Mutating a nanobody against N-acetylglutamate synthase

The target was a GNAT-family N-acetylglutamate synthase from Gammaproteobacteria.

Target sequence, possibly one domain of the protein: MTYNREGFSISNDESKVDVLRLKALLAGSYWAHDRDIDTITRSIKHSECFSLCDNDYFVGFARVVTDYSTFAYVADVIVDPDYRGKGLGKWLVDTVVNDARWKGQLMMLATDDAHALYERHGFSTSQKFMGINCR

Starting nanobody, numbered sequentially rather than by an antibody scheme: QGQLVESGGGLVQPGGSLRLSCADAGDDFEYYQMAWYRQAPGKERELVARIYYNGKTEYADFVKGRFTISRDNAKSTLYLQMNSLKPEDTAMYYCARTVYTPRGDYYWGQGTRVTVSA

Backbone model:
């Protein structure tokens, strides 16, 4: 499935992931700055991926870990800093949240600094969730 | 960046076969999206086949199962097996990969000529 908006696209085709560009984008993140390429590639293989592109240039990403039945964990949501301020992050999150494969199921994520973005999409905090190795 | 070098072109009769190779002298070959394009005289370059980092392939409609794109990551080499060649397949064939720029540019080889004639 591919969604289009004026030369920008969001694709859920795993093959459209630009692994080297994703590594470069994640290198700028606080949560994945030192993630090696084998770990990135393995995580892609075991996730449902969303690639945000400016024509053929990979500029954003999200992935969902899910059993298609009971939950979806949203991870690695990122947009190239040079492409921020264009509503692309909101569009990417809208696309992920409304995907029919997990719409209506428990959706989870972790964020240090984007609470307002996710709250606009229906996320809220809950004391039910516990974590280990929360870095 | 490394140089892309195509080889394997030549003169072949209709119905014949050729195997094109493209050696990438650069690093990180296994993570690139790679493609073959072709350009006949007086025409624009057109996509022939594409292969993604995970081995998934896409073909132009005119290929109709006659060509197979593949890659050998250990040898940093891209291939195009061309079978059942027709005169309309006569063209210069180019190896390509994306360049990591906002403009979406491609890095191109110099090409190898394929001529299909009786």
């Amino acid at each position: 499935m591919t969604y289009n908006r004026e030369g920008f696209s969001i694709s859920n085709d795993e093959s459209k992931v630009d692994v080297l560009r994703l590594k470069a984008l994640l290198a700028g993140s606080y949560w994945a700055h030192d993630r090696d390429i084998d770990t990135i590639t393995r995580s892609i293989k075991h996730s449902e991926c969303f690639s945000l592109c400016d024509n053929d240039y990979f500029v954003g990403f999200a992935r969902v870990v899910t059993d298609y039945s009971t939950f979806a964990y949203v991870a690695d949501v990122i947009v190239d800093p040079d492409y921020r301020g264009k509503g692309l992050g909101k569009w990417l999150v809208d696309t992920v949240v409304n995907d029919a494969r997990w719409k209506g199921q428990l959706m989870m994520l972790a964020t240090d600094d984007a609470h307002a973005l996710y709250e606009r999409h229906g996320f809220s905090t809950s004391q039910k969730f516990m974590g280990i190795n929360c870095r | 960046q490394g140089q892309l070098v195509e080889s394997g072109g030549g003169l072949v009769q209709p119905g014949g076969s050729l195997r094109l190779s493209c050696a990438d002298a650069g690093d990180d070959f296994e993570y690139y999206q790679m493609a073959w394009y072709r350009q006949a005289p007086g025409k624009e370059r057109e996509l022939v086949a594409r292969i993604y980092y995970n081995g998934k392939t896409e073909y132009a409609d005119f290929v109709k199962g006659r060509f197979t794109i593949s890659r050998d990551n250990a040898k940093s080499t891209l291939y195009l097996q061309m079978n059942s060649l027709k005169p309309e397949d006569t063209a210069m064939y180019y190896c390509a990969r994306t360049v990591y720029t906002p403009r979406g540019d491609y890095y191109w080889g110099q090409g190898t000529r394929v001529t299909v004639s009786a």

All structures and outcomes here were computed, and none was measured in a lab.

Round 1 tried Y31H+N54L on the starting design, the first baseline. The binder's Y31, in CDR1, lay against a hydrophobic patch formed by the target's V19, L20 and I37, while N54, in CDR2, touched target S15. The pair was predicted to be strongly deleterious, and the variant had no reliable placement on the target. A smaller, more polar histidine may have suited the patch poorly, but either mutation could have been responsible.

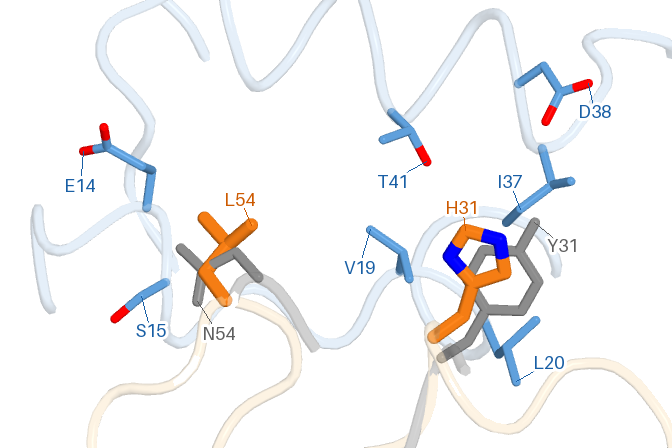
Y31H+N54L near target E14, S15, V19, L20 and I37, with old side chains in gray, new ones in orange and target residues in blue. Here and below, any dashes link polar atoms that lie close in one sampled model; the discussion ignores those that don't recur across predictions.

Round 2 made the single CDR2 mutation Y52I, replacing a tyrosine that rested on target S15 and K16. The modelled interaction got much weaker, leaving no dependable picture of the complex. Isoleucine is shorter and has no hydroxyl, so it probably could not match the flat tyrosine ring against this polar stretch of helix.

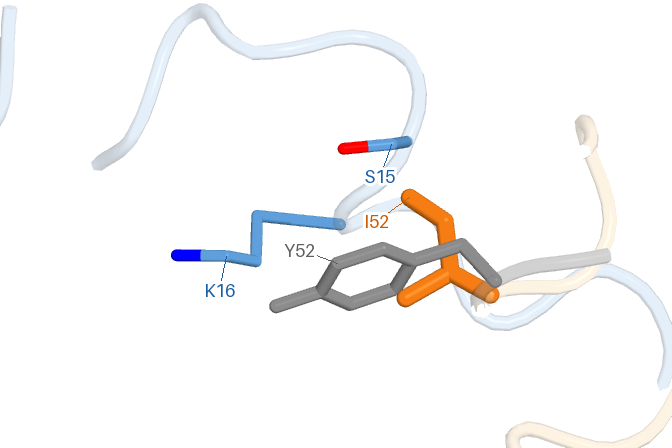
Y52I laid onto the baseline pose, beside target S15 and K16.

Round 3 combined Y53L+P102F. In CDR2, Y53 hydrogen-bonded to target E14 and leaned on S15 and V19, and in CDR3, P102 sat against target Y57. The combination was expected to hurt badly, and the binder's position became uncertain. Leucine cannot make a side-chain hydrogen bond, and losing proline may have loosened CDR3, though the two effects could not be separated.

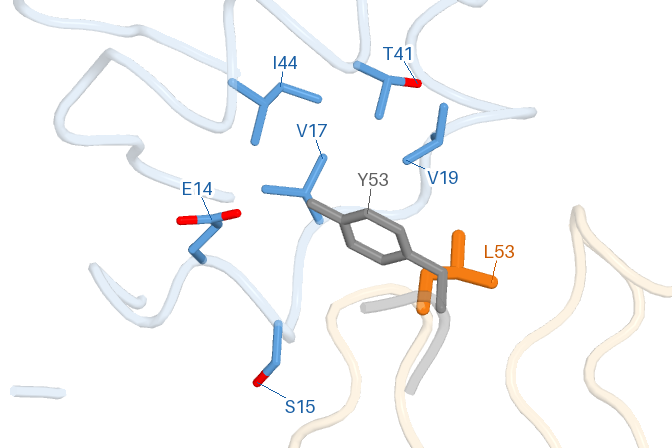
Y53L superimposed on the baseline pose, among target E14, S15, V19, T41 and I44.

Round 4 tested Y31F, removing only the hydroxyl from the ring that covered target V19, L20 and I37. This was predicted to impair binding. No trustworthy pose emerged, and the earlier contacts did not explain the loss, since phenylalanine should also suit a hydrophobic patch.

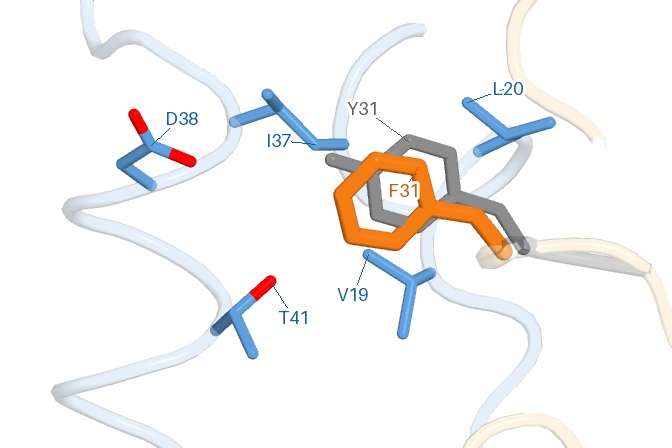
Y31F beside target V19, L20, I37, D38 and T41.

Round 5 brought K56N+P102L. The binder's K56, in CDR2, formed a salt bridge with target D13 and touched S15, while P102 met target Y57. The modelled interaction got weaker, with no well-defined arrangement of the two proteins. A neutral asparagine cannot keep the charge pairing with D13, which was one plausible cost alongside the loss of the proline.

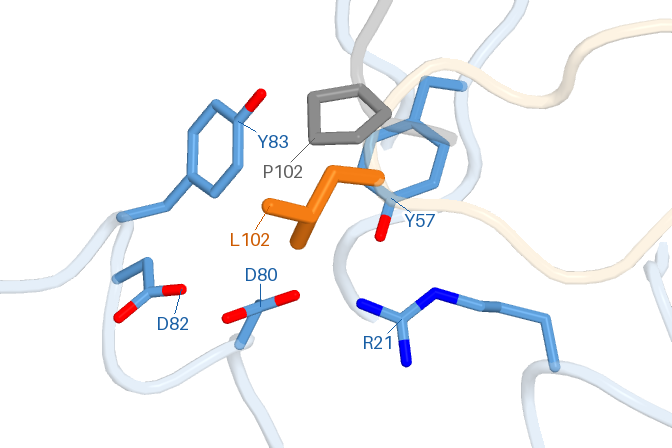
P102L with target R21, Y57, D80, D82 and Y83.

Round 6 changed one residue with Y53N, at the tyrosine that bonded to target E14 and covered S15 and V19. The mutation was predicted to be strongly deleterious, and its contacts could not be assigned with confidence. Asparagine can still form hydrogen bonds, so the result suggested that this position also needed the reach and surface of a large side chain.

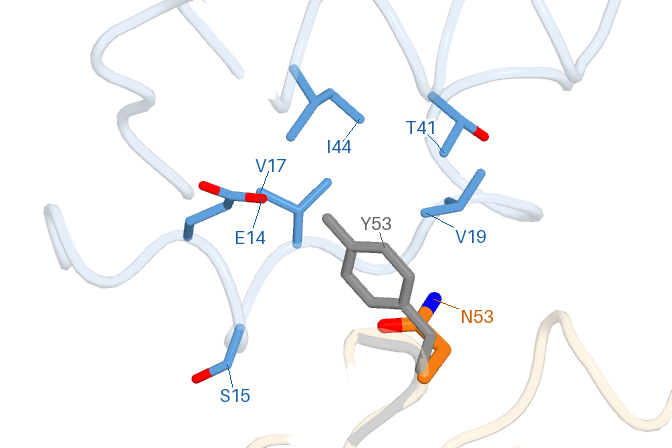
Y53N laid onto the baseline pose, near target E14, S15, V17 and V19.

Round 7 turned to CDR3 with Y100S, where the tyrosine lay against target L20 and R21. The mutation was predicted to improve binding and joined the baseline. The serine hydrogen-bonded to target D18 and to the backbone of target F58. Its hydroxyl sits close to the main chain, which probably let it meet polar partners that the long tyrosine was poorly placed to use.

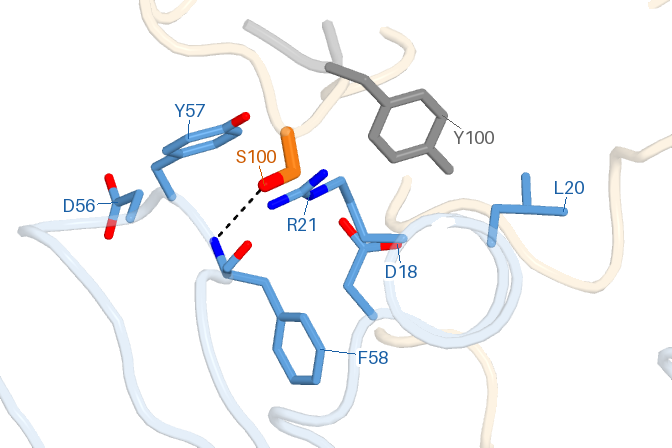
Y100S among target D18, L20, R21 and F58.

Round 8 tried S100E, exchanging the serine that had just paired with target D18 and F58. It was expected to hurt, and the baseline kept its serine. The variant could not be placed reliably, but a longer, negatively charged side chain would plausibly be repelled by the target's D18.

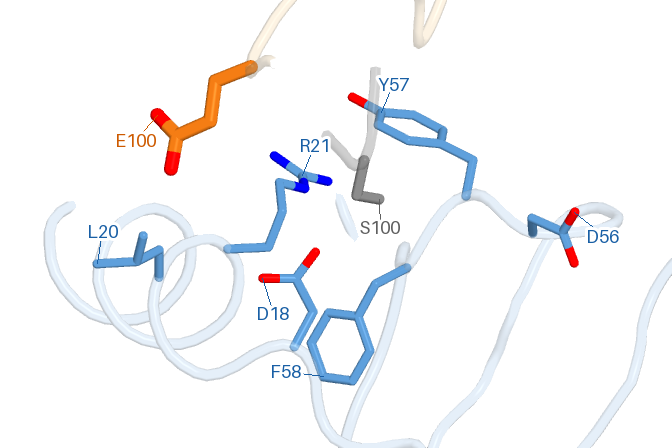
S100E superimposed on the baseline pose, near target D18, R21, D56 and F58.

Round 9 paired N54R+P102V, at the positions touching target S15 and Y57 respectively. The modelled interaction got much weaker, and no convincing complex was predicted. Arginine may have been too bulky beside S15, or valine may have failed to hold the loop as proline did.

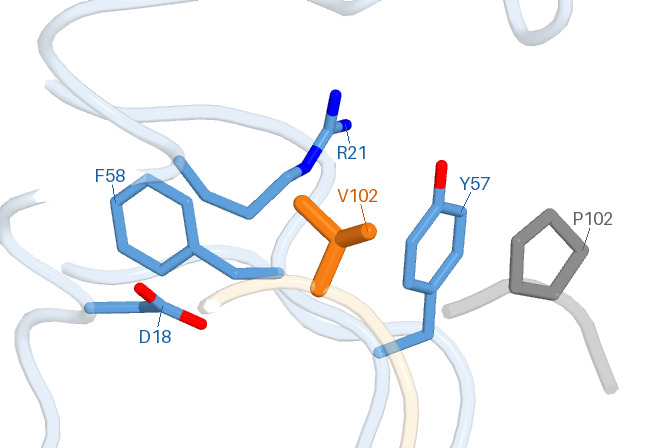
P102V laid onto the baseline pose, with target D18, R21, Y57 and F58.

Round 10 tested P102Y alone, putting an aromatic ring where proline had rested on target Y57. This was predicted to be deleterious, again without a dependable pose. Because nothing else changed, it gave the clearest evidence for the proline, whose constrained backbone may have shaped CDR3 to meet the target's strand. That reading also fitted the paired mutations that had put phenylalanine, leucine or valine there.

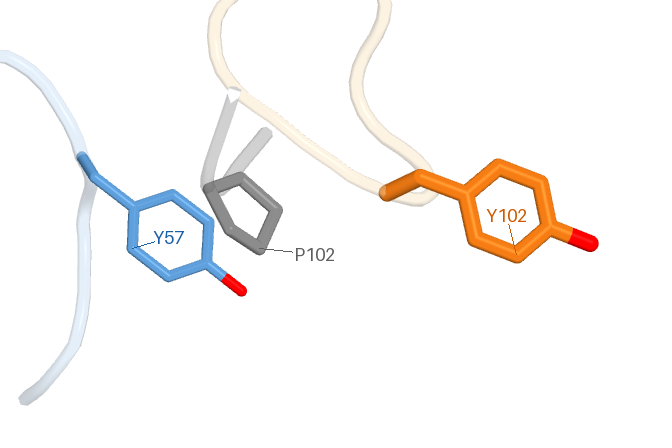
P102Y superimposed on the baseline pose, beside target Y57.

Round 11 returned to CDR2 with Y53W, replacing the tyrosine that contacted target E14, S15 and V19. The mutation was predicted to be beneficial and was carried forward with Y100S. The tryptophan hydrogen-bonded to the target backbone at E14, S15 and V17, kept the packing on S15 and V19, and extended to T41, I44 and K45. Elsewhere, binder Y31 picked up target T41, and binder S100 picked up target R21. The larger indole probably bridged neighbouring helices while still offering a hydrogen-bond donor, something neither leucine nor asparagine could do.

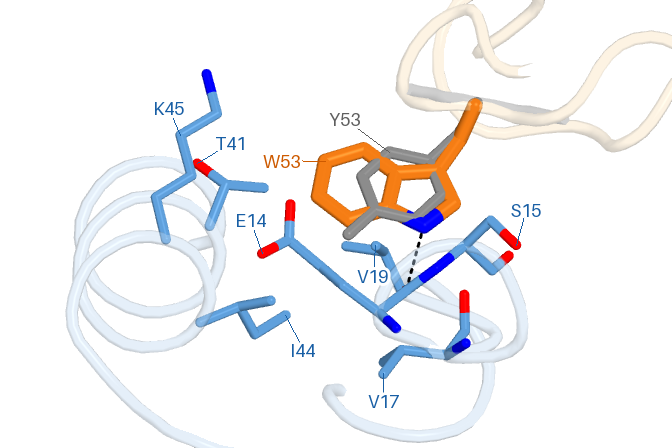
Y53W among target E14, S15, V17, V19, T41, I44 and K45.

Round 12 made two CDR3 mutations, T98R+Y106T. T98 had no consistent partner on the target, and Y106 only grazed target D56. The modelled interaction got stronger, so both entered the baseline. R98 formed a salt bridge with target D56, while T106 made no lasting contact. Packing was lost between binder Y31, Y52 and S100 and target T41, K16 and R21 respectively. The new charge pair seemed the likeliest source of the gain, although this round did not isolate it.

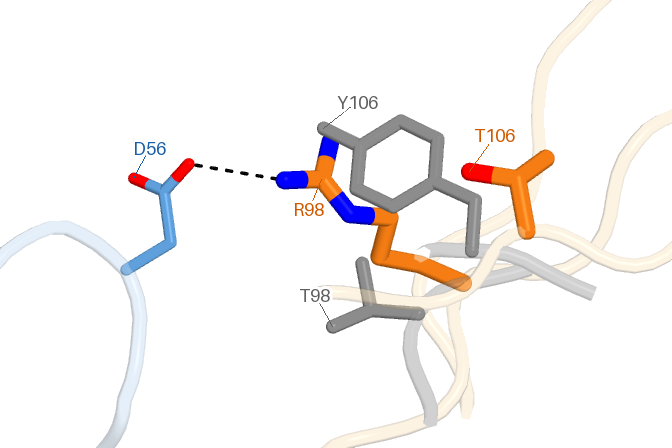
T98R+Y106T beside target D56.

Round 13 tried D28L+W53Y. D28, in CDR1, touched target L20, and W53 spanned the site from target E14 to K45. The pair was predicted to impair binding severely. L28 only brushed L20, so the more hydrophobic residue brought no better packing. Y53 bonded to E14 and covered S15 and V19, but fell short of T41, I44 and K45. Binder N54 also lost a hydrogen bond it had been making to target E14, while binder Y52 regained target K16. Given round 11, the smaller ring probably explained at least part of the drop.

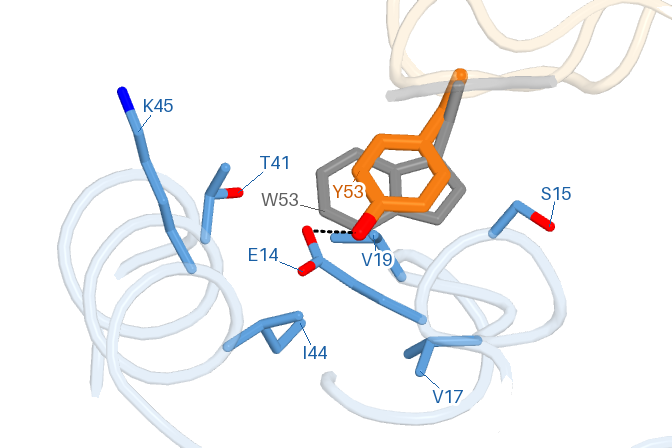
W53Y with target E14, S15, V19, T41, I44 and K45.

Round 14 tested Y31L, placing an aliphatic side chain where tyrosine covered target V19, L20 and I37. It was expected to hurt and was not kept. Leucine touched the same residues, so the contacts alone gave no explanation. Taken with the phenylalanine and histidine variants, the result hinted that both the tyrosine's ring and its hydroxyl mattered.

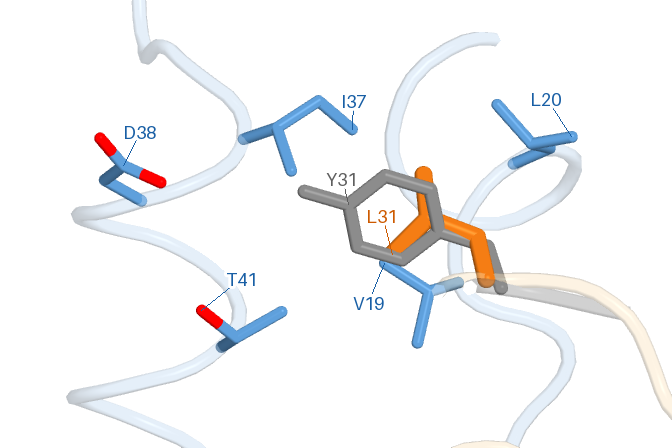
Y31L beside target V19, L20, I37, D38 and T41.

Round 15 restored two starting residues with W53Y+S100Y. In the baseline, W53 bonded to the target backbone at E14 and V17 and reached T41, I44 and K45, while S100 bonded to target D18. The modelled interaction got much weaker. Y53 contacted only target E14, S15, V17 and V19, and Y100 rested on target D56 with no bond to D18. Once more, binder N54 lost its bond to target E14, and binder Y52 regained target K16. Both reversals probably contributed, since each opposite mutation had been predicted to help on its own.

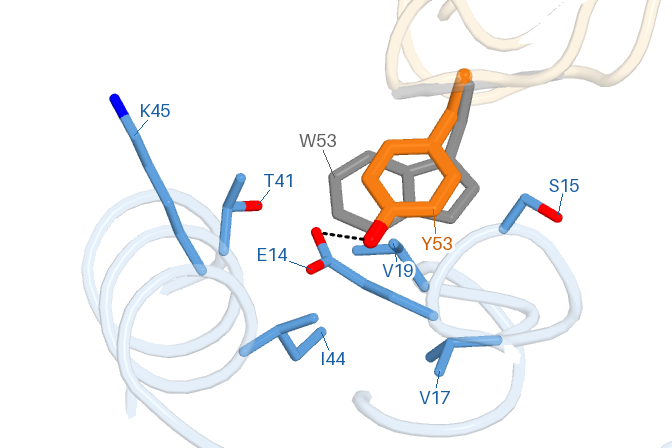
W53Y near target E14, S15, V17, V19 and I44.

Round 16 combined R98K+T106Y. R98 held the salt bridge to target D56, and T106 had no regular contact with the target. The pair was predicted to be beneficial and became the baseline. K98 kept the salt bridge, Y106 found no stable partner, and binder S100 again touched target R21. Lysine may have fitted the gap better, or tyrosine may have supported the loop, and the contacts did not settle which. With Y106 back, this design differed from that of round 11 only by T98K, which supported the value of a positive charge there.

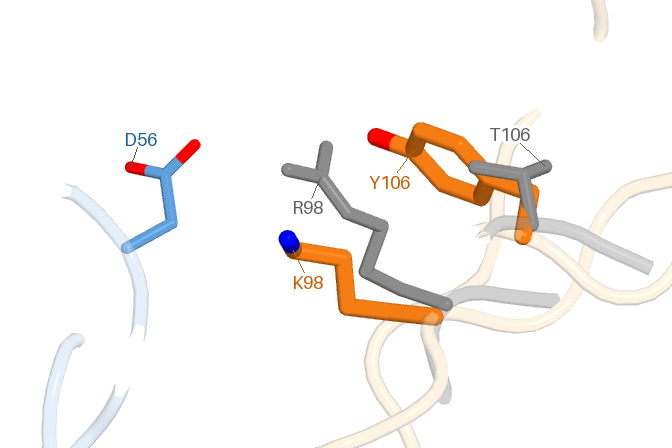
R98K+T106Y beside target D56.

The best design overall came from round 16 and carried Y53W+T98K+Y100S relative to the start. Its interface was modelled with confidence, and its predicted interaction was far stronger than the starting design's.

Final sequence: QGQLVESGGGLVQPGGSLRLSCADAGDDFEYYQMAWYRQAPGKERELVARIYWNGKTEYADFVKGRFTISRDNAKSTLYLQMNSLKPEDTAMYYCARKVSTPRGDYYWGQGTRVTVSA

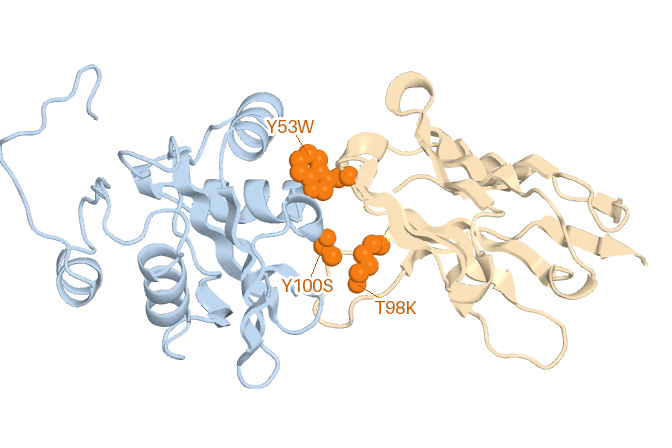
The whole final complex, with the target in pale blue, the binder in pale orange and the side chains that differ from the start as orange spheres.

Against this target, the predictions favored a CDR2 built around tryptophan at position 53, large enough to reach target T41, I44 and K45 while bonding to the backbone at E14 and V17. Around it, the best design kept Y52 against target S15 and K16, N54 bonded to target E14, and K56 paired with target D13. In CDR1, tyrosine at 31 was the preferred cover for target V19, L20 and I37, with binder D28 and Y32 also resting on L20. In CDR3, the predictions favored a positive side chain at 98 facing target D56, a small hydrogen-bonding serine at 100 facing target D18, and proline at 102 against target Y57.

They argued against smaller side chains at binder position 53, isoleucine at 52, phenylalanine or leucine at 31, a bulky or acidic residue at 100, and replacing the proline at 102. Mutations at 28, 54 and 56 appeared only in unfavorable pairs, so the case for leaving those residues alone was less certain.